The starting design is a 92-residue helical minibinder that sits against both helices and strands of its target, a type II toxin-antitoxin system Phd/YefM family antitoxin from an unclassified Nocardiopsis.

Target: MSISANEARANLYPLIKKVQEDHDVIHITSRQHGNAVLMSEEDWNGWMETVYLLRSPANASRLLEAIARDQDGGEEVDVALEDLSGMAEDR

Starting design: SVERLARNFEFMEKFFSKLVASGKADAAEEKVLKLVKRAVSVLRKHIEEAEAEGISPDNRPMPAEQRAELAEVLAELGKPENLEVLENAPAS

The two are predicted to dock like this:
């Protein structure tokens, strides 16, 4: 969904509700100031978790090894994901 | 958890799919969308198979073929040109 900055201002509260409930991304256009996006904080945190995982080949490799194992490697996977979540604002 | 990872990639897929549909995506963003779709496909297949077996996806070993596909996608997304697309997308 793409809207102007004036439309975003006029409808801010419903737009916040929409991104929270629907996991939507709303594009806000402004020729003078540049474009922006609105998304929930939860979805933003998930985005940053994923980028962090991808940036670290070692973490990605550990995740893949834990997924492939048939022993208690699930605990190691959870610890690695918790480390990534520690970079999120809301631990 | 496998479910959390799948949800994160699904959100990225939704973001880039809308960008492509609007006609605003460049070639780099279209390439990233294809990679994200592959990641979603592998993760959701694993989850569905685990659920059909009555096992948590986190406790079911991912079959070698699915693991190989996921490893390839993650490695490709981790390349600098693709990470740049992901890092700049929310701000662009």
């Amino acid at each position: 969904m793409s809207i102007s900055a004036n439309e975003a201002r006029a409808n801010l509260y419903p737009l916040i509700k929409k991104v929270q409930e629907d996991h939507d991304v709303i594009h806000i256009t402004s020729r003078q100031h540049g474009n922006a996006v609105l998304m929930s904080e939860e979805d933003w945190n998930g985005w940053m978790e994923t980028v962090y995982l991808l940036r670290s080949p070692a973490n990605a490799s550990r995740l893949l090894e834990a997924i492939a194992r048939d022993q208690d490697g699930g605990e190691e996977v959870d610890v690695a994901l918790e480390d990534l979540s520690g970079m999120a604002e809301d631990r | 958890s496998v479910e959390r990872l799948a949800r994160n990639f699904e959100f990225m897929e939704k973001f880039f799919s809308k960008l492509v549909a609007s006609g605003k995506a460049d070639a780099a963003e279209e390439k990233v969308l294809k990679l994200v779709k592959r990641a979603v496909s592998v993760l959701r297949k694993h989850i569905e198979e685990a659920e059909a077996e009555g096992i948590s996806p986190d406790n079911r070993p991912m079959p070698a073929e699915q693991r190989a596909e996921l490893a390839e996608v993650l490695a490709e997304l981790g390349k600098p040109e693709n990470l740049e697309v992901l890092e700049n997308a929310p701000a662009s």

Binder helix 1 spans target V25, H27, W47 and T50, while helices 3 and 4 cover target V51, L54 and L64. Residues belong to the binder unless labelled as the target's. All structures and binding changes here are computed, not measured.

Q: F15 touches target V25, H27 and W47, L74 touches target L54 and L64, and S22 and K24 lack steady partners. Is F15H/S22M/K24E/L74F worth synthesizing for tighter binding?

A: Likely yes: predicted binding improves, and this becomes the working design. H15 keeps target H27 and W47, M22 reaches target S2 and H27, E24 grazes target N35, and F74 adds target L53. The larger M22 and F74 may bury more surface, though neither is tested alone.

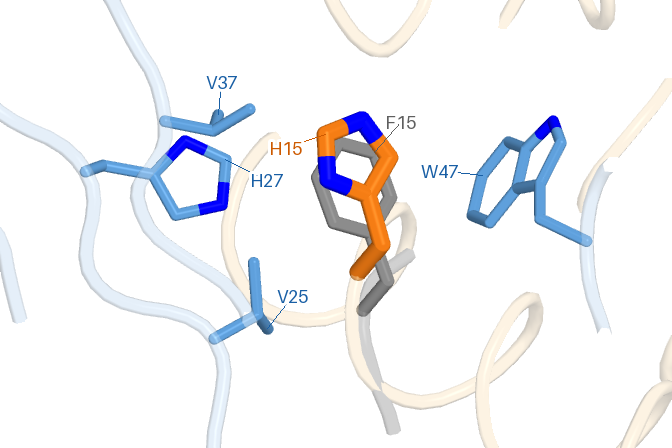
F15H, old side chain gray and new orange, with target V25, H27 and W47 in blue. Each close-up shows one of several predicted models, with close polar atoms joined by dashes; the text follows the consensus of the predictions, so the two can differ.

Q: Loop residue P61 rests on target D70, while A71 has no steady contact. Is P61A/A71G likely to harm binding?

A: No, it is predicted to be neutral, and the working design stays. A61 adds target R69 and G71 brushes target L64, apparently to little effect.

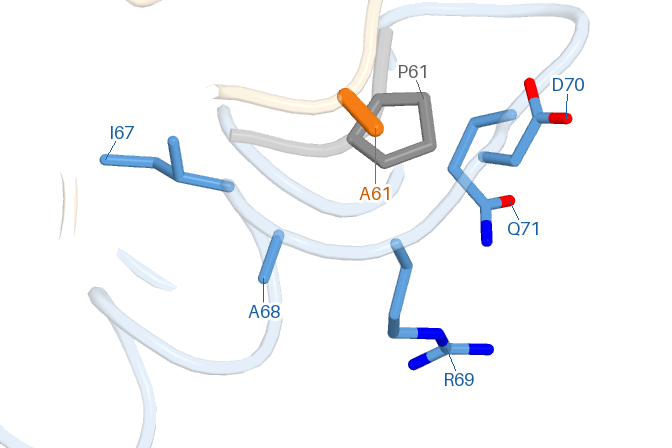
P61A beside target R69 and D70.

Q: L19 leans on target H27, L5 grazes target L53, and E24 and S92 skim target N35. Which binds more strongly, L5I/L19S/E24W/S92Y or the working design?

A: The working design, by prediction. I5 meets target L63 and W24 covers target H27, T29 and N35, but S19 nearly loses target H27. Giving up leucine's nonpolar cover may outweigh those gains.

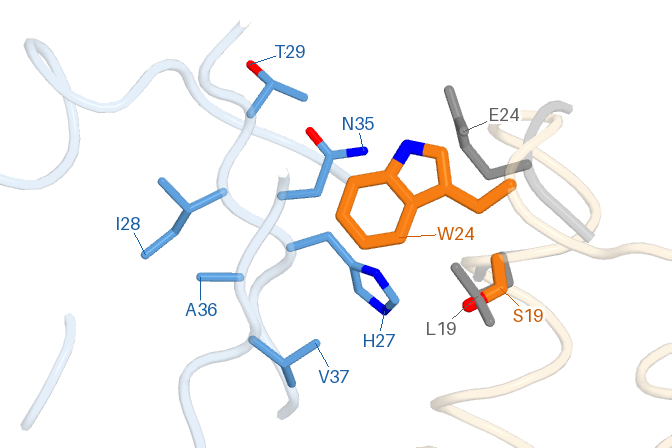
E24W and L19S near target H27, T29 and N35.

Q: K18 forms a salt bridge with target D24, hydrogen-bonds to target V25's backbone and touches target H27; P61 meets target D70. Is K18S/P61A worth making?

A: No, it is expected to bind worse. S18 hydrogen-bonds to target H27, A61 bonds through its backbone to target D70, and K14 takes over the salt bridge. P61A was tolerated earlier, so suspicion falls on serine in this background.

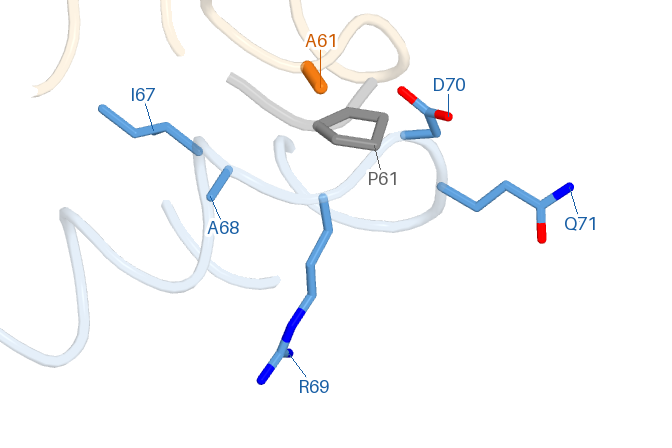
P61A with target A68, R69 and D70.

Q: F74 nestles among target L53, L54 and L64; E87 touches target V51 and pairs with target R55. Is F74I/E87P likely to be harmful?

A: Yes, predicted binding weakens. I74 keeps only target L54, and P87 shifts to target W47 without the salt bridge. Poorer hydrophobic filling, lost charge pairing and a proline within helix 4 could each contribute.

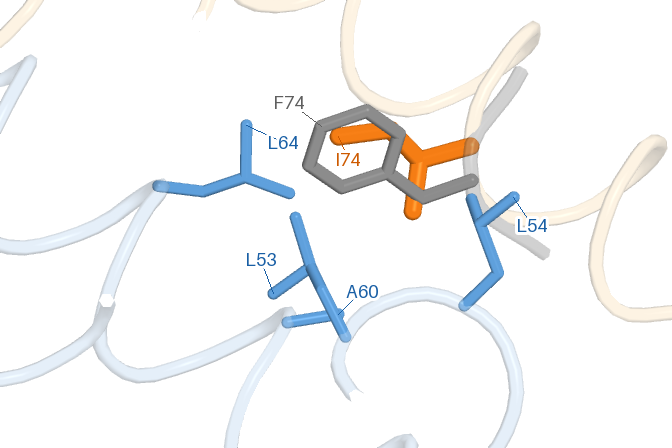
F74I among target L53, L54 and L64.

Q: K18 pairs with target D24, and L83 lies against target L54 and R55. How does K18F/L83E rank against the working design?

A: Its predicted binding is far weaker. F18 lies on target M1, S2 and H27, possibly displacing M22, which loses its contacts. E83 gains a salt bridge to target R55 but leaves target L54, plausibly a poor trade.

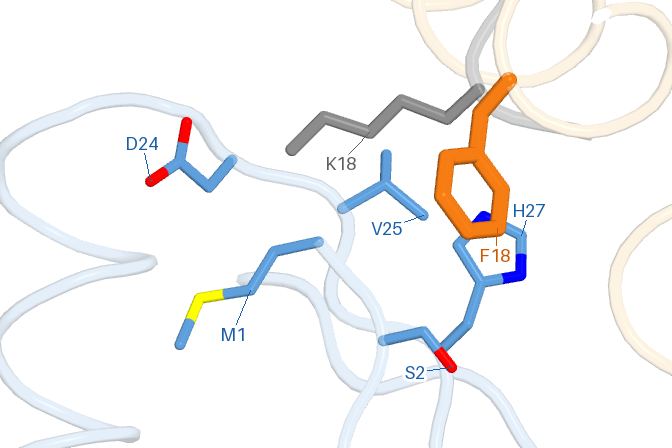
K18F near target M1, S2, D24 and H27.

Q: F11 touches target H23, V25, M39, D43 and W47, and M12 target W47 and T50. N59 grazes target D70, and L83 meets target L54 and R55. Is F11R/M12Q/N59D/L83Q worth synthesizing?

A: No, it is predicted to bind far worse. The complex cannot be placed reliably, so new contacts are unknown. Making three hydrophobic interface residues polar is a plausible cause.

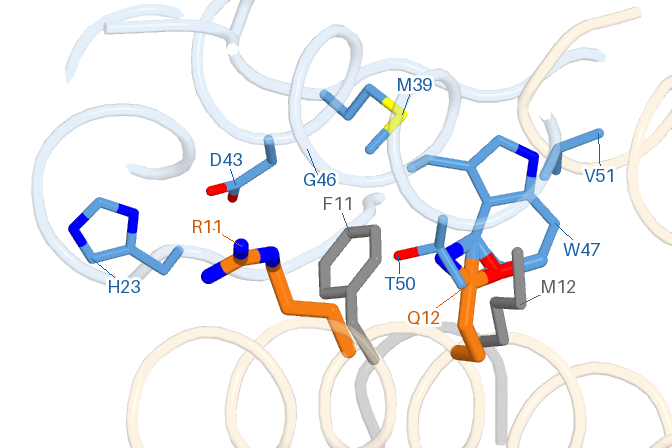
F11R and M12Q with target D43, W47 and T50.

Q: P61 touches target D70, whereas E30, in helix 2, and A71 have no stable partners. Would E30K/P61A/A71G hurt binding?

A: No, computed binding looks unchanged, and the substitutions are not kept. A61 again adds target R69 and G71 skims target L64. K30 makes no steady contact, which may explain why reversing its charge is tolerated.

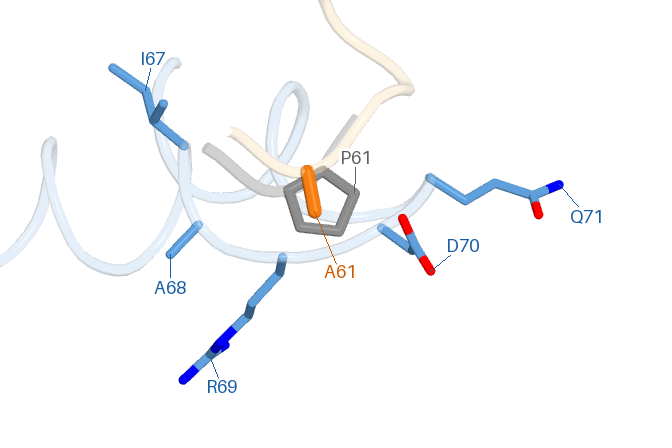
P61A alongside target I67 through Q71.

Q: N8 hydrogen-bonds to target E49, T50 and the G46 backbone; A75 has no lasting contact. Which binds more strongly, N8S/A75V or the working design?

A: Predictions favor the working design. S8 keeps the bonds to target G46 and T50 but loses target E49, while V75 gains nothing. Serine may be too short to fill this polar site.

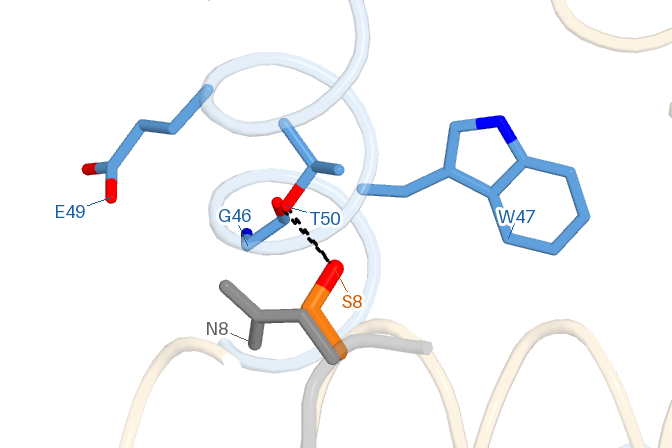
N8S beside target G46, E49 and T50.

Q: K18 engages target D24, V25 and H27, G78 grazes target L54, and S92 skims target N35 and A36. Is K18A/G78K/S92H worth making?

A: No, far weaker binding is predicted. A18 retains only target H27, K78 presses on target L54, and H92 stays peripheral. A charge beside that leucine may be costly, but its effect cannot be separated from K18A's.

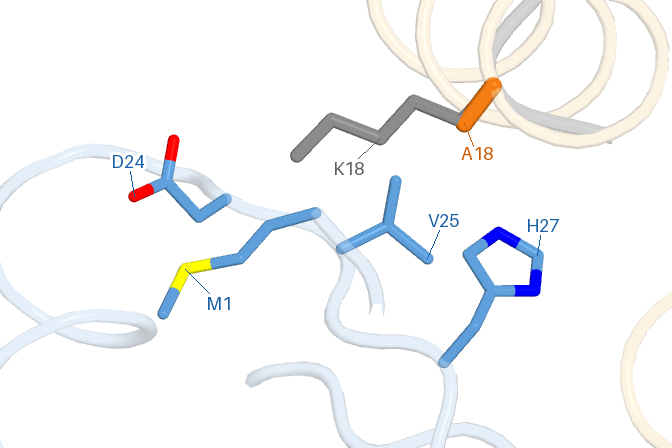
K18A near target D24, V25 and H27.

Q: M12 rests on target W47 and T50, L5 and E24 graze target L53 and N35 respectively, and A71 has no steady partner. Is L5W/M12W/E24H/A71Q likely to be harmful?

A: Yes, severely, by prediction. Both tryptophans gain contacts around target T50, and Q71 reaches target L64. Yet K14 loses target H23 and V25, and H15 loses target W47, suggesting that the bulk pries helix 1 away.

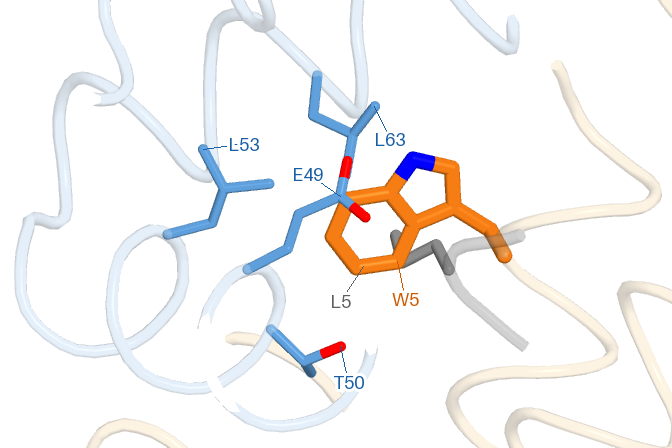
L5W with target E49, T50, L53 and L63.

Q: F11 spans target H23, V25, M39, D43 and W47, P61 meets target D70, and A89 touches target W47. How does F11V/P61A/A89G rank against the working design?

A: The variant is predicted to be stronger and becomes the working design. V11 keeps only target D43 and W47, while A61 and G89 make glancing contacts. Smaller side chains may let neighbors settle: R7 gains target H23, K14 the target D22 backbone, and P90 target M48.

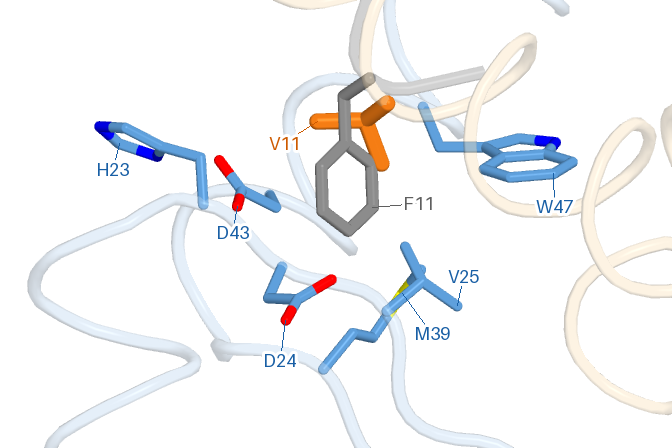
F11V among target H23, M39, D43 and W47.

Q: N8 bonds to target G46 and T50, M12 and F16 lie against target W47, and R60 brushes target I67 and D70. Is N8T/M12D/F16Y/R60H worth synthesizing?

A: No, expected binding is far worse, and no dependable bound arrangement emerges. Burying aspartate's charge against the target's tryptophan is one likely problem.

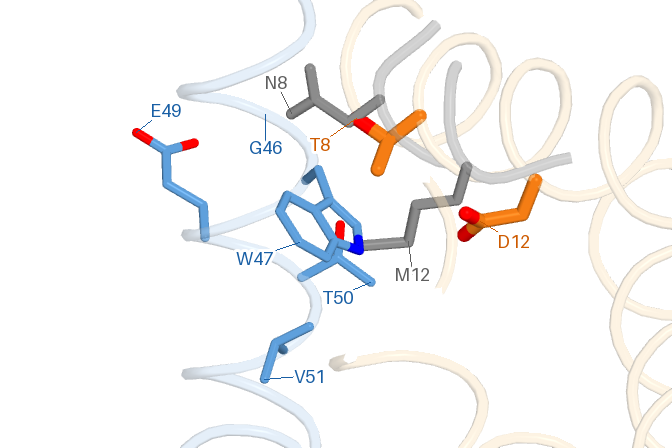
N8T and M12D near target G46, W47 and T50.

Q: N8 bonds to target G46 and T50, A71 grazes target L64, F74 touches target L54 and L64, and L77 shares target L54. Would N8H/A71V/F74Y/L77R harm binding?

A: Yes, the predicted loss is large, and the model is too uncertain to show contacts. A hydroxyl and a charge probably suit the target's leucine patch poorly.

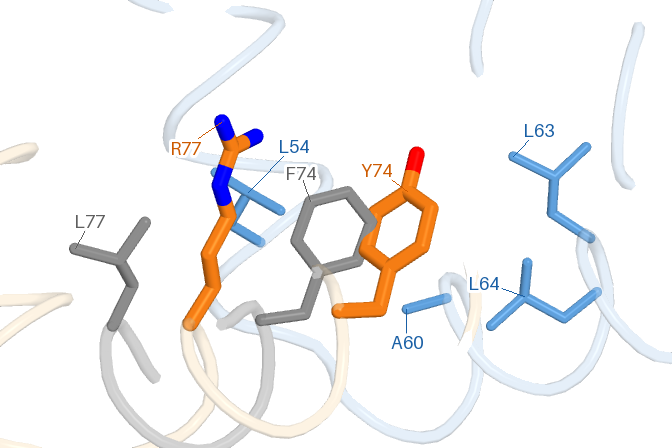
F74Y and L77R beside target L54, L63 and L64.

Q: H15 touches target V25 and W47 and hydrogen-bonds to target H27; M22 covers target S2 and H27. Which binds more strongly, H15D/M22L or the working design?

A: The working design, by a wide predicted margin. D15 still hydrogen-bonds to target H27 but no longer lies against it, L22 disengages, and K18 loses that ring too. Uncovering the target histidine may be the cost.

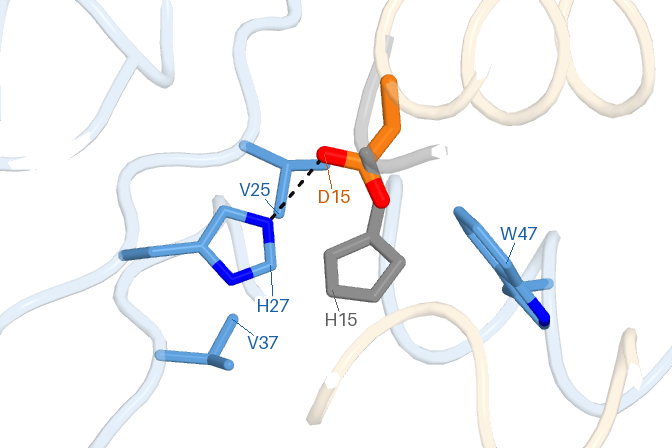
H15D with target V25, H27 and W47.

Q: K14 bonds to the backbone of target D22 and H23, L19 touches target H27, and E24 skims target N35. Is K14F/L19A/E24A worth making?

A: No, modelled binding falls sharply. F14 rests on target D24, but its ring cannot replace lysine's hydrogen bonds. Neither alanine holds a contact, and H15 loses a bond to target H27, so this edge of the interface probably loosens.

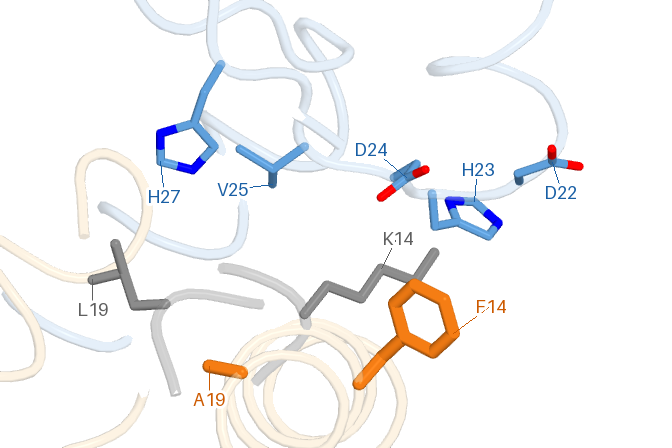
K14F and L19A near target D22, H23, D24 and H27.

Q: K18 now engages target M1, D24, V25 and H27, and A71 grazes target L64. Is K18G/A71G likely to be harmful?

A: No, it is predicted to help, and both substitutions are kept. G18 merely brushes target H27 and G71 still grazes target L64, but K14 picks up target D24 and V25, and L5 reaches target I67. K14 also took over the salt bridge in the weaker K18S and K18A variants, so contacts do not fully explain this step. The changed background may matter.

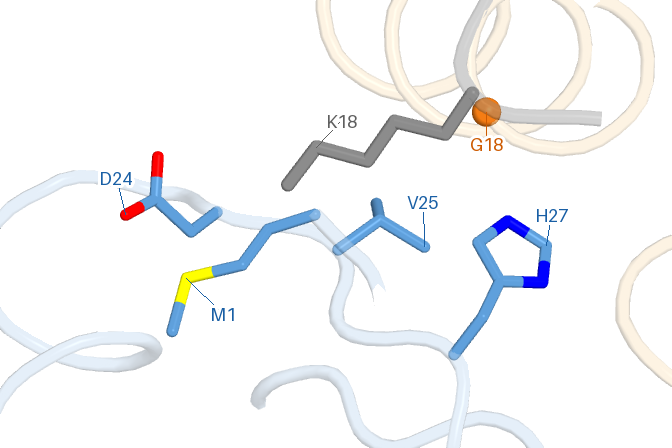
K18G beside target M1, D24, V25 and H27.

Q: E24 skims target N35, A61 skims target A68 and R69, L77 touches target L54, and P90 meets target W44, W47 and M48. How does E24Y/A61Q/L77I/P90M rank against the working design?

A: They look equivalent in prediction, so the working design stays. Q61 hydrogen-bonds to target Q71 and I77 keeps target L54, but M90 loses target W44 and L83 loses target L54. Gains and losses may cancel.

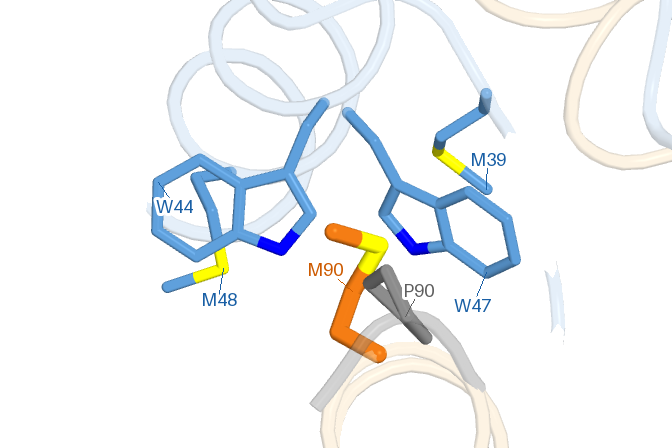
P90M with target W44, W47 and M48.

The best design combines F15H/S22M/K24E/L74F, F11V/P61A/A89G and K18G/A71G. It has a confidently modelled interface and is predicted to bind far better than the start.

Final design: SVERLARNFEVMEKHFSGLVAMGEADAAEEKVLKLVKRAVSVLRKHIEEAEAEGISPDNRAMPAEQRAELGEVFAELGKPENLEVLENGPAS

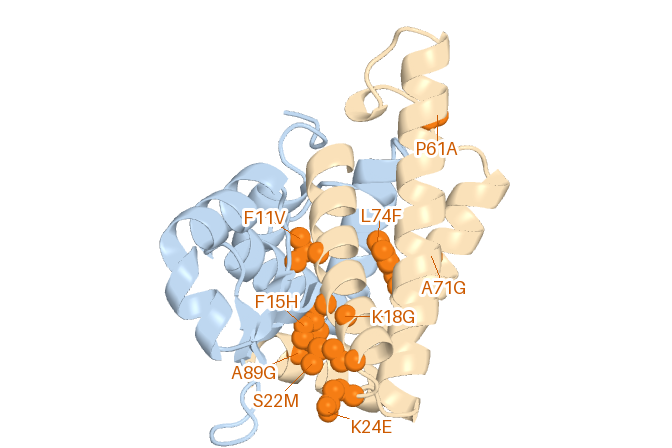
The final complex, target pale blue and binder pale orange, with side chains that differ from the start as orange spheres.

The predictions favor nonpolar cover on the target's helices: V11, M12, F16 and P90 around target W47, and L70, F74, L77 and L83 over the patch containing target L54 and L64. They also favor enclosing target H27 with H15, L19 and M22. Polar side chains belong where they have partners: N8 at target G46 and T50, K14 at target D22 through D24, and E87 at target R55. Small residues can suit positions 11 and 18, though 18 seems to depend on context.

Because substitutions come in groups, these preferences are inferences. The predictions argue against charges at positions 12, 15, 77 and 83, paired tryptophans at 5 and 12, and shrinking L19 or F74, even when the variant gains contacts elsewhere.